The surface this binder covers on catechol O-methyltransferase from Niastella koreensis is built from neighboring helices and the loops beside them. Prolines and acidic side chains mark one part of it, alanines, a methionine and a leucine make another part greasy, and arginines add positive charge.

The target sequence: MNNQIFESVDHYISDLLGYEDDALLAATNSLAEAGMPAISVSPNQGKFLQLLAQLCQAKNILELGTLAGYSTIWMARALPKNGRLITLEYDPKHAAVAQKNIDRAGLTSQVQIRTGKAIDILPQLVEEGAGPFDMIFIDADKPPYTEYFQWALRLSRPGTLIVADNVIRDGKVLDENSTEPAVQGARRFNAMLGANTAVDATILQMVGVKEYDGMALAIVK

The starting design, a three-helix minibinder of 67 residues: YDPDLEAMSVDELFDLFEELMIESYDLYEEGEGDPELAAEVDRTFDQFQETLAGLSKEAQSRFFLER

Predicted complex (target, then binder):
Amino acid sequence: MNNQIFESVDHYISDLLGYEDDALLAATNSLAEAGMPAISVSPNQGKFLQLLAQLCQAKNILELGTLAGYSTIWMARALPKNGRLITLEYDPKHAAVAQKNIDRAGLTSQVQIRTGKAIDILPQLVEEGAGPFDMIFIDADKPPYTEYFQWALRLSRPGTLIVADNVIRDGKVLDENSTEPAVQGARRFNAMLGANTAVDATILQMVGVKEYDGMALAIVK
Amino acid sequence: YDPDLEAMSVDELFDLFEELMIESYDLYEEGEGDPELAAEVDRTFDQFQETLAGLSKEAQSRFFLER
Repeated sequence: MNNQIFESVDHYISDLLGYEDDALLAATNSLAEAGMPAISVSPNQGKFLQLLAQLCQAKNILELGTLAGYSTIWMARALPKNGRLITLEYDPKHAAVAQKNIDRAGLTSQVQIRTGKAIDILPQLVEEGAGPFDMIFIDADKPPYTEYFQWALRLSRPGTLIVADNVIRDGKVLDENSTEPAVQGARRFNAMLGANTAVDATILQMVGVKEYDGMALAIVK
Repeated sequence: YDPDLEAMSVDELFDLFEELMIESYDLYEEGEGDPELAAEVDRTFDQFQETLAGLSKEAQSRFFLER
């Protein structure tokens, strides 16, 4: 495999364009310091999400899956001063780490962390009238991705951008006999996305410093 | 081919799929995964996709926008 060249080119790109400041580096370092998995988006993918938020002119962003808040910081920095990002995190320890990182980045007034199961919080957001969101980023537990996407549609309006990470799974989505719940979730999500007439969508493969994967992008009609 | 699933509406199929998927995933997270339940999740989802594809474009759009 050419994993080393993909990684080297990813570093080449990030050295030119995706420079991280002290707040972003602290968020990355907080994963190891807190014993958390090192599964944040890459710096180039974080920059990509920020550019997408800018293209949407996003004022209201929803994120499913906070972890240490790395992608949260990238996207929230695209918000105007009166903009808001709501991010959902199941693990209270992860949420506490993310809050520190968000505060360090100067984003305390713009970012709200909701702690709990996304499947419980999403209906609450609908009832509260928290939507419509301009951009929704799905990067949580993979098996219920089809259900998360359906809730995202409820929280959308025509023109909302929905992004779902980790939908290629190192190519394992081609294995129709997989017993891995995350692969099964991605396969069901990809099939549902292809049938979903409420959106205009595609999936982009991605390589770099992280394992081979990809993101789905869907525009609500 | 499952005649009981084929008789269900697209809404009923999706509701059943969600219930089964959550149950199957909760068991897996607890280390008590059930392969037969996981297979039922997949069969239910497959029928949902087939039933959905048989609807008019308007009805398909309504399903996604109104849930």

At the outset, the binder's first helix lay along the target from Asp141 to Gln150, its second crossed Arg188 and Ala191, and its third reached Leu153 and the stretch from Met192 to Ala198. Each variant was made from the current lead, the best design up to that point. All structures and binding effects here were computed rather than measured, so they may be mistaken.

The Q60H mutation, in the third helix, weakened predicted binding. The binder's Gln60 had rested against target Thr197, and with histidine there the model could not place the binder reliably. A rigid ring may fit poorly beside that loop, though no dependable contacts were available to show it.

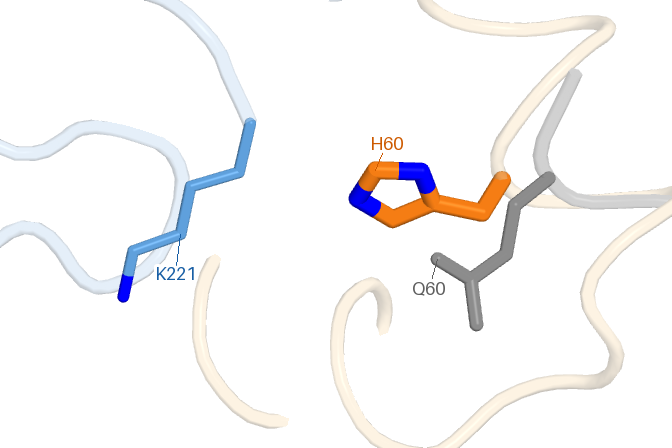
Q60H near target Lys221, with the old binder overlaid on the new pose, the old side chain in gray, the new one in orange and the target in blue. Each close-up shows one of several predicted models, with close polar atoms joined by dashes; the description keeps to bonds found in a majority of the models.

R67L, at the binder's C-terminus, also gave weaker predicted binding. Arg67 had touched target Gln150 and made a backbone hydrogen bond with target Arg154, whereas the leucine variant had no trustworthy pose. This polar patch may be a poor home for a purely greasy side chain. The starting design remained the current lead.

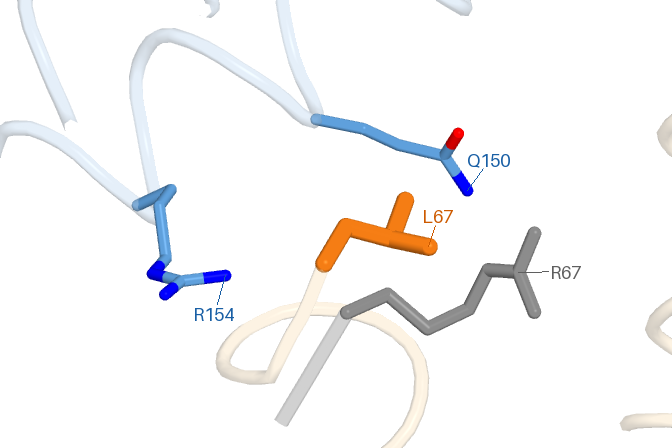
R67L with target Gln150 and Arg154.

With Q49M, in the second helix, predicted binding became much stronger. The binder's Gln49 had hydrogen-bonded to the backbone of target Ala191. Methionine gave up that bond and settled against both Ala191 and Met192, and binder Phe48 joined it on Met192. Some contacts with target Thr146 and Gln150 were lost, but covering the nonpolar patch with a flexible, nonpolar side chain apparently mattered more. This variant became the current lead.

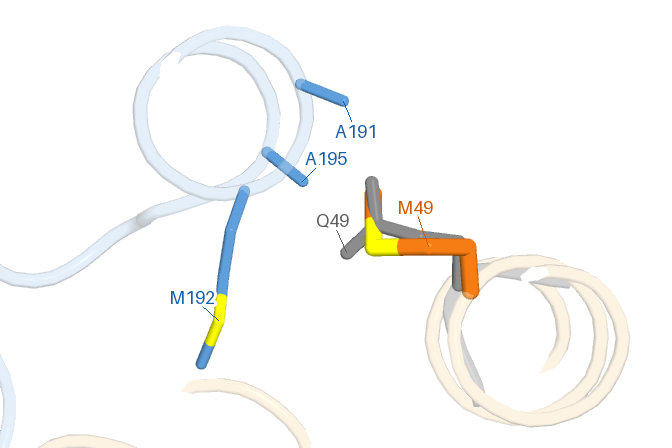
Q49M beside target Ala191, Met192 and Ala195.

F64S, in the third helix, made predicted binding much weaker. The ring of binder Phe64 had covered target Met192, Ala195 and Asn196, and without it no convincing bound arrangement emerged. Serine is small and polar, so it probably left that surface without a hydrophobic partner.

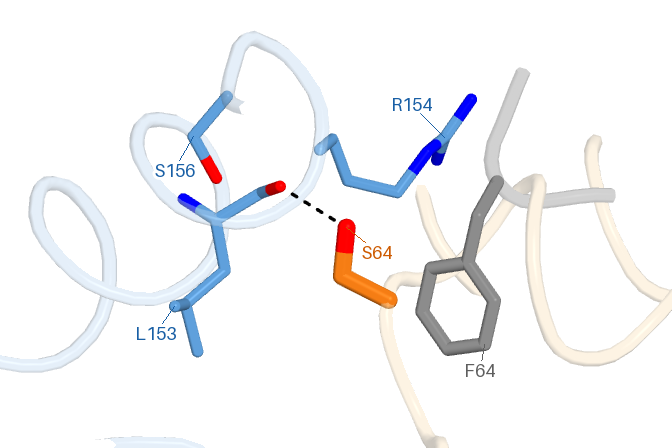
F64S with target Leu153, Arg154 and Ser156, the old binder overlaid on the new pose.

Pairing Y25F in the first helix with F63W in the third weakened predicted binding. Both new rings kept the old target partners: Asp141, Pro143 and Pro144 for position 25, and Met192 for position 63. Elsewhere, binder Phe17 gained contact with target Thr146 and Glu147, while binder Arg67 lost its backbone hydrogen bond to Arg154. The missing hydroxyl or the bulkier tryptophan could have been responsible, but the pair did not separate them.

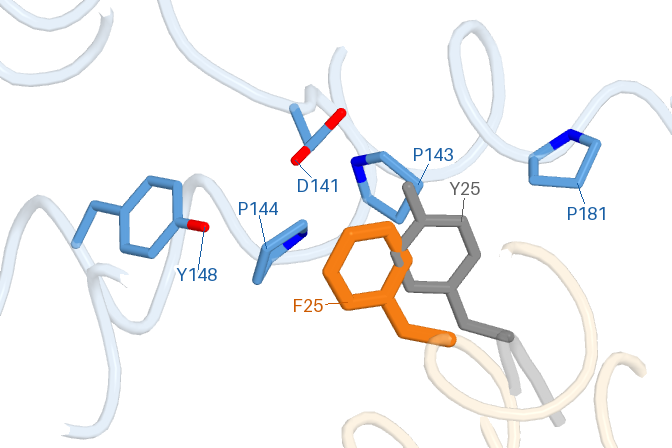
Y25F among target Asp141, Pro143, Pro144, Tyr148 and Pro181.

F17Y and S61A together made predicted binding slightly stronger. In the first helix, Tyr17 stayed against target Arg188, as phenylalanine had, and added packing and a hydrogen bond with Thr146. In the third, Ser61 had hydrogen-bonded to target Thr197, and Ala61 held it through a backbone hydrogen bond. Tyrosine plausibly suits a spot where a ring meets polar neighbors, although either mutation might have supplied the small gain. Both were carried forward.

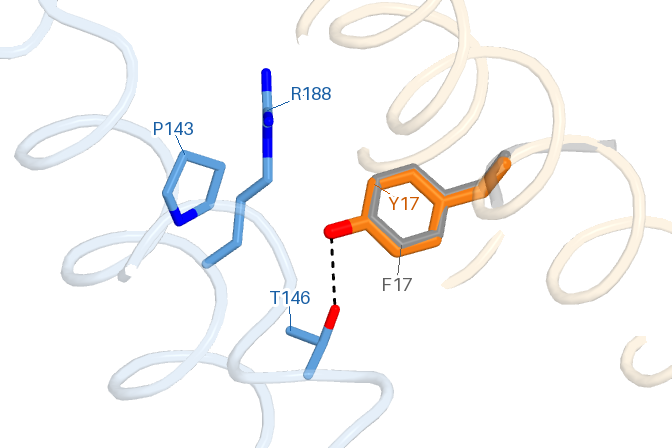
F17Y beside target Pro143, Thr146 and Arg188.

A variant combining E23R, D26R and Q60I showed stronger predicted binding. Binder position 23 had no lasting contact with the target before or after, and Arg26 came near target Lys117, a pairing of like charges that should not help. Ile60 lay against target Thr197 as glutamine had, perhaps offering a better match for the threonine's methyl group.

Meanwhile, binder Tyr17 traded its hydrogen bond with target Thr146 for bonds with Glu147 and Arg188, and the close approach of negative charges between binder Glu18 and target Glu147 eased. No single mutation could be credited, and all three passed into the current lead.

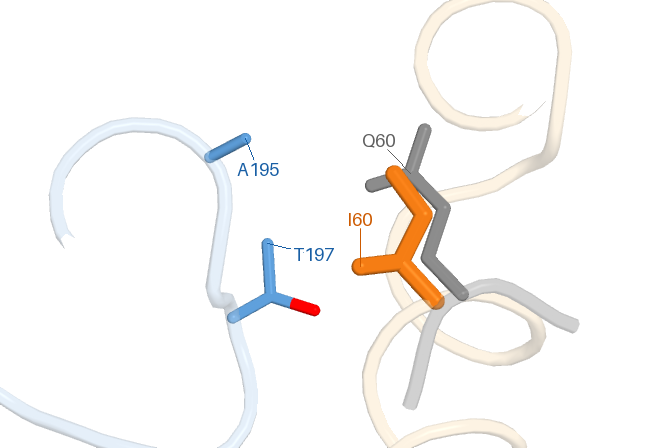
Q60I next to target Ala195 and Thr197.

A61F left predicted binding about the same. Like alanine, the binder's Phe61 made a backbone hydrogen bond with target Thr197 and touched Ala198. It lost the packing against Thr197, while binder Leu65 picked up target Leu153. The larger ring seemed to be tolerated without adding much, and alanine stayed.

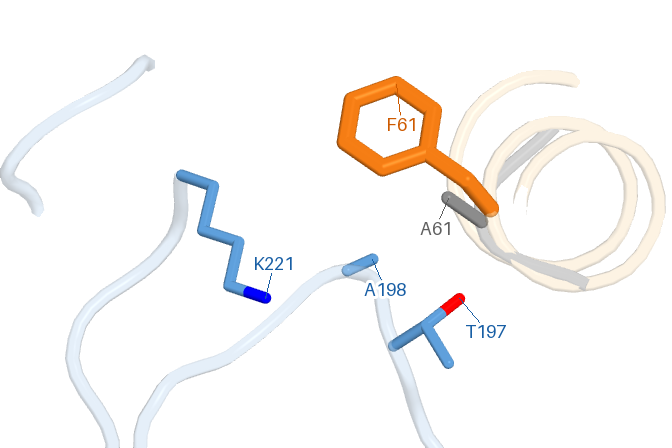
A61F with target Thr197, Ala198 and Lys221.

Predicted binding hardly moved with E18F and E50R. In the first helix, Phe18 kept glutamate's contact with target Glu147 and added Gln150, while position 50 in the second helix had no steady partner in either form. Binder Tyr17 switched from target Glu147 back to Thr146. Removing an acid next to another acid sounds helpful, but gains and losses may have canceled, and neither mutation was kept.

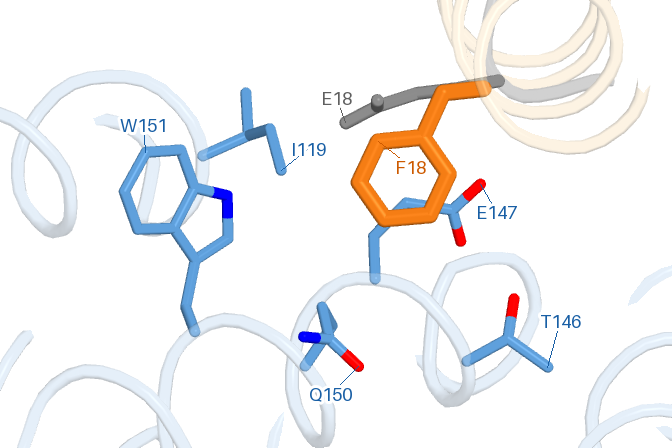
E18F among target Ile119, Thr146, Glu147, Gln150 and Trp151.

The combination of E18F, E40F and E50R likewise produced no clear change in predicted binding. This time binder Phe18 touched target Ile119 along with Glu147, and binder Tyr17 bonded to Thr146 in place of Glu147 and Arg188. Positions 40 and 50 made no sustained contact before or after, which may explain why they seemed to add nothing. The current lead stood.

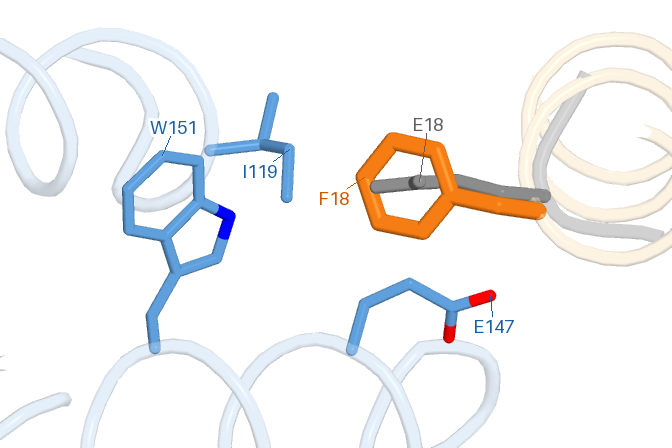
E18F beside target Ile119, Glu147 and Trp151.

After F64Q, predicted binding was much weaker. In the current lead, Phe64 lay against target Leu153, Met192 and Asn196 and made a backbone hydrogen bond with Gln150. Glutamine reached Leu153, Asn196 and Ala198, even hydrogen-bonding to Asn196, but it lost Met192 and Gln150. Taken with the serine result, this suggested that the site needs a large hydrophobic group and that a new polar bond is a poor substitute.

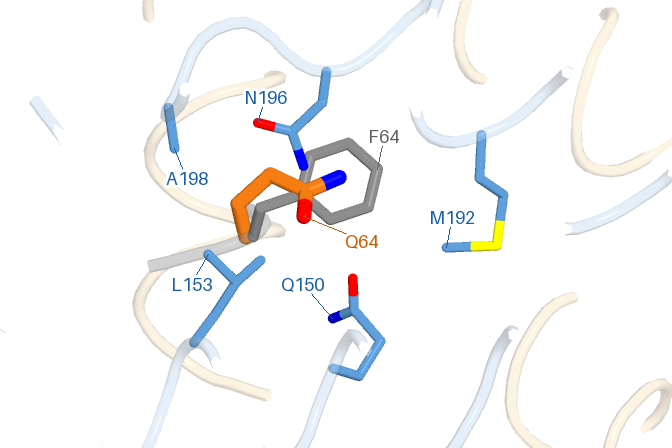
F64Q among target Gln150, Leu153, Met192, Asn196 and Ala198.

M49F weakened predicted binding sharply. The binder's Phe49 retained methionine's partners, target Ala191 and Met192, and added Ala195, but the binder shifted on the target. Its Glu18 gained a salt bridge with target Arg154, while its Phe14 left Gln150 and its Tyr17 left Glu147. Hydrophobicity alone was apparently not enough here: methionine can bend to fit, whereas a stiff ring may force the rest of the interface to move.

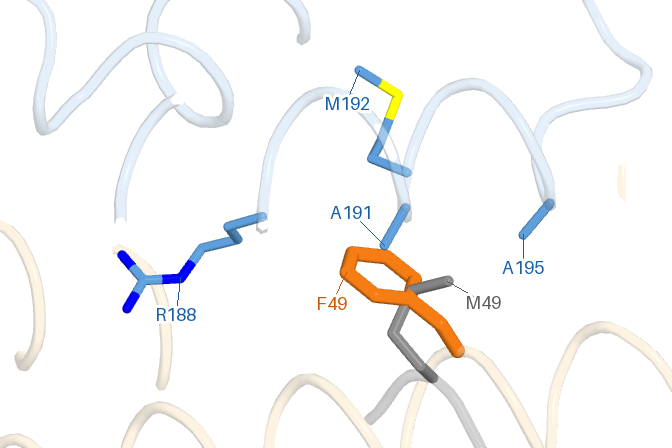
M49F with target Arg188, Ala191, Met192 and Ala195.

Much weaker predicted binding also followed M21Y with A61R. Binder Met21 had nestled against target Pro143, Pro144 and Glu147, and binder Ala61 against Thr197 and Ala198. Both replacements are larger, but their contacts were unknown, so the loss could not be explained or assigned to either one.

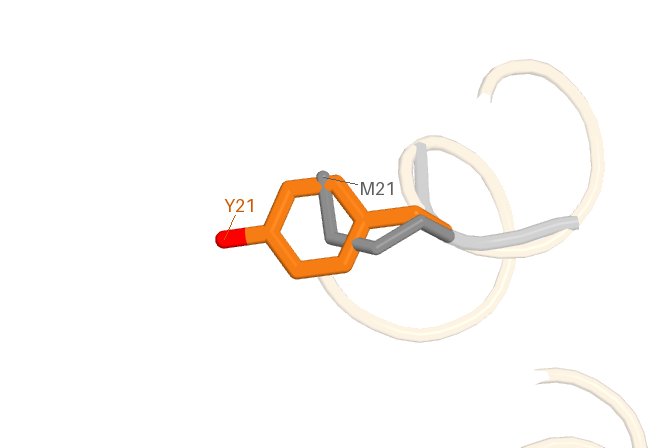
M21Y, with the old binder overlaid on the new pose.

With E18F, Y28E and E40F, predicted binding was essentially unchanged. Binder Phe18 again met target Glu147 and Gln150, Tyr17 returned to target Thr146, and Phe40 found no stable partner. The binder's Tyr28 had leaned on target Pro181, which glutamate only grazed. That proline contact may be dispensable, unless the other changes masked its loss. These mutations were not kept.

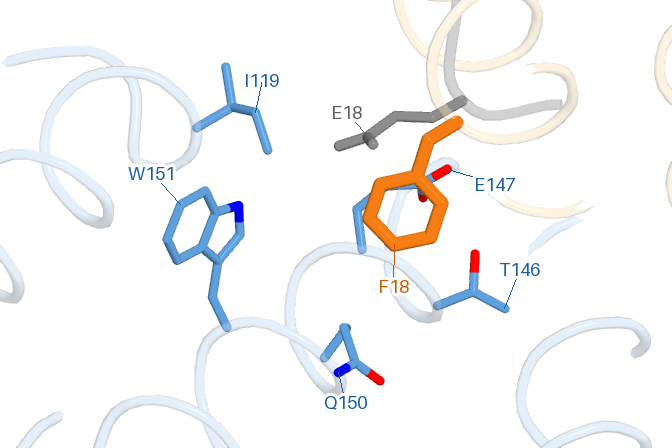
E18F with target Ile119, Thr146, Glu147, Gln150 and Trp151.

The best design overall carried F17Y, E23R, D26R, Q49M, Q60I and S61A. Its predicted binding was much stronger than that of the starting design, and its interface was modeled with confidence.

Its sequence: YDPDLEAMSVDELFDLYEELMIRSYRLYEEGEGDPELAAEVDRTFDQFMETLAGLSKEAIARFFLER

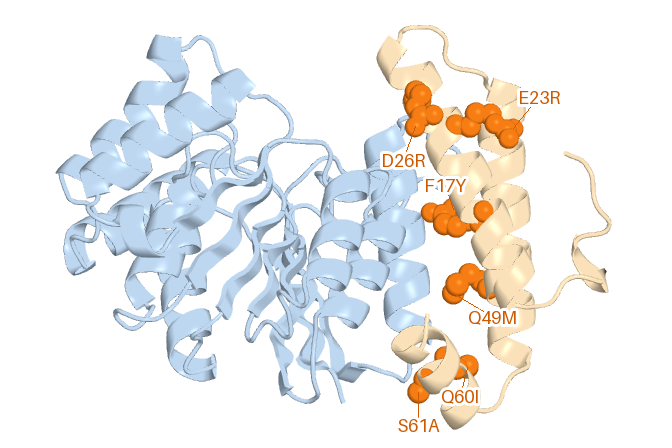
The whole final complex, with the target in pale blue, the binder in pale orange and the side chains that differ from the start as orange spheres.

Above all, the predictions favored well-fitted hydrophobic cover around target Met192. That meant a flexible methionine at binder position 49, against Ala191 and Met192, and a phenylalanine at position 64, spanning Leu153, Met192 and Asn196. Polar side chains at either position fared much worse, as did a phenylalanine at 49.

Around that center, the favored design met target Arg188 with the rings of Tyr17 and Phe45 and a salt bridge from Asp42, covered target Pro143 and Pro144 with Met21 and Tyr25, and set Ile60 and Ala61 against target Thr197. The support for Tyr17, Ile60 and Ala61 came only from combined mutations, and position 61 also accepted phenylalanine. The predictions argued against histidine at 60, leucine at 67, and the pairs Y25F with F63W and M21Y with A61R. They showed no clear reward for adding a ring at binder position 18 alongside changes at 40 or 50, which had no steady hold on the target.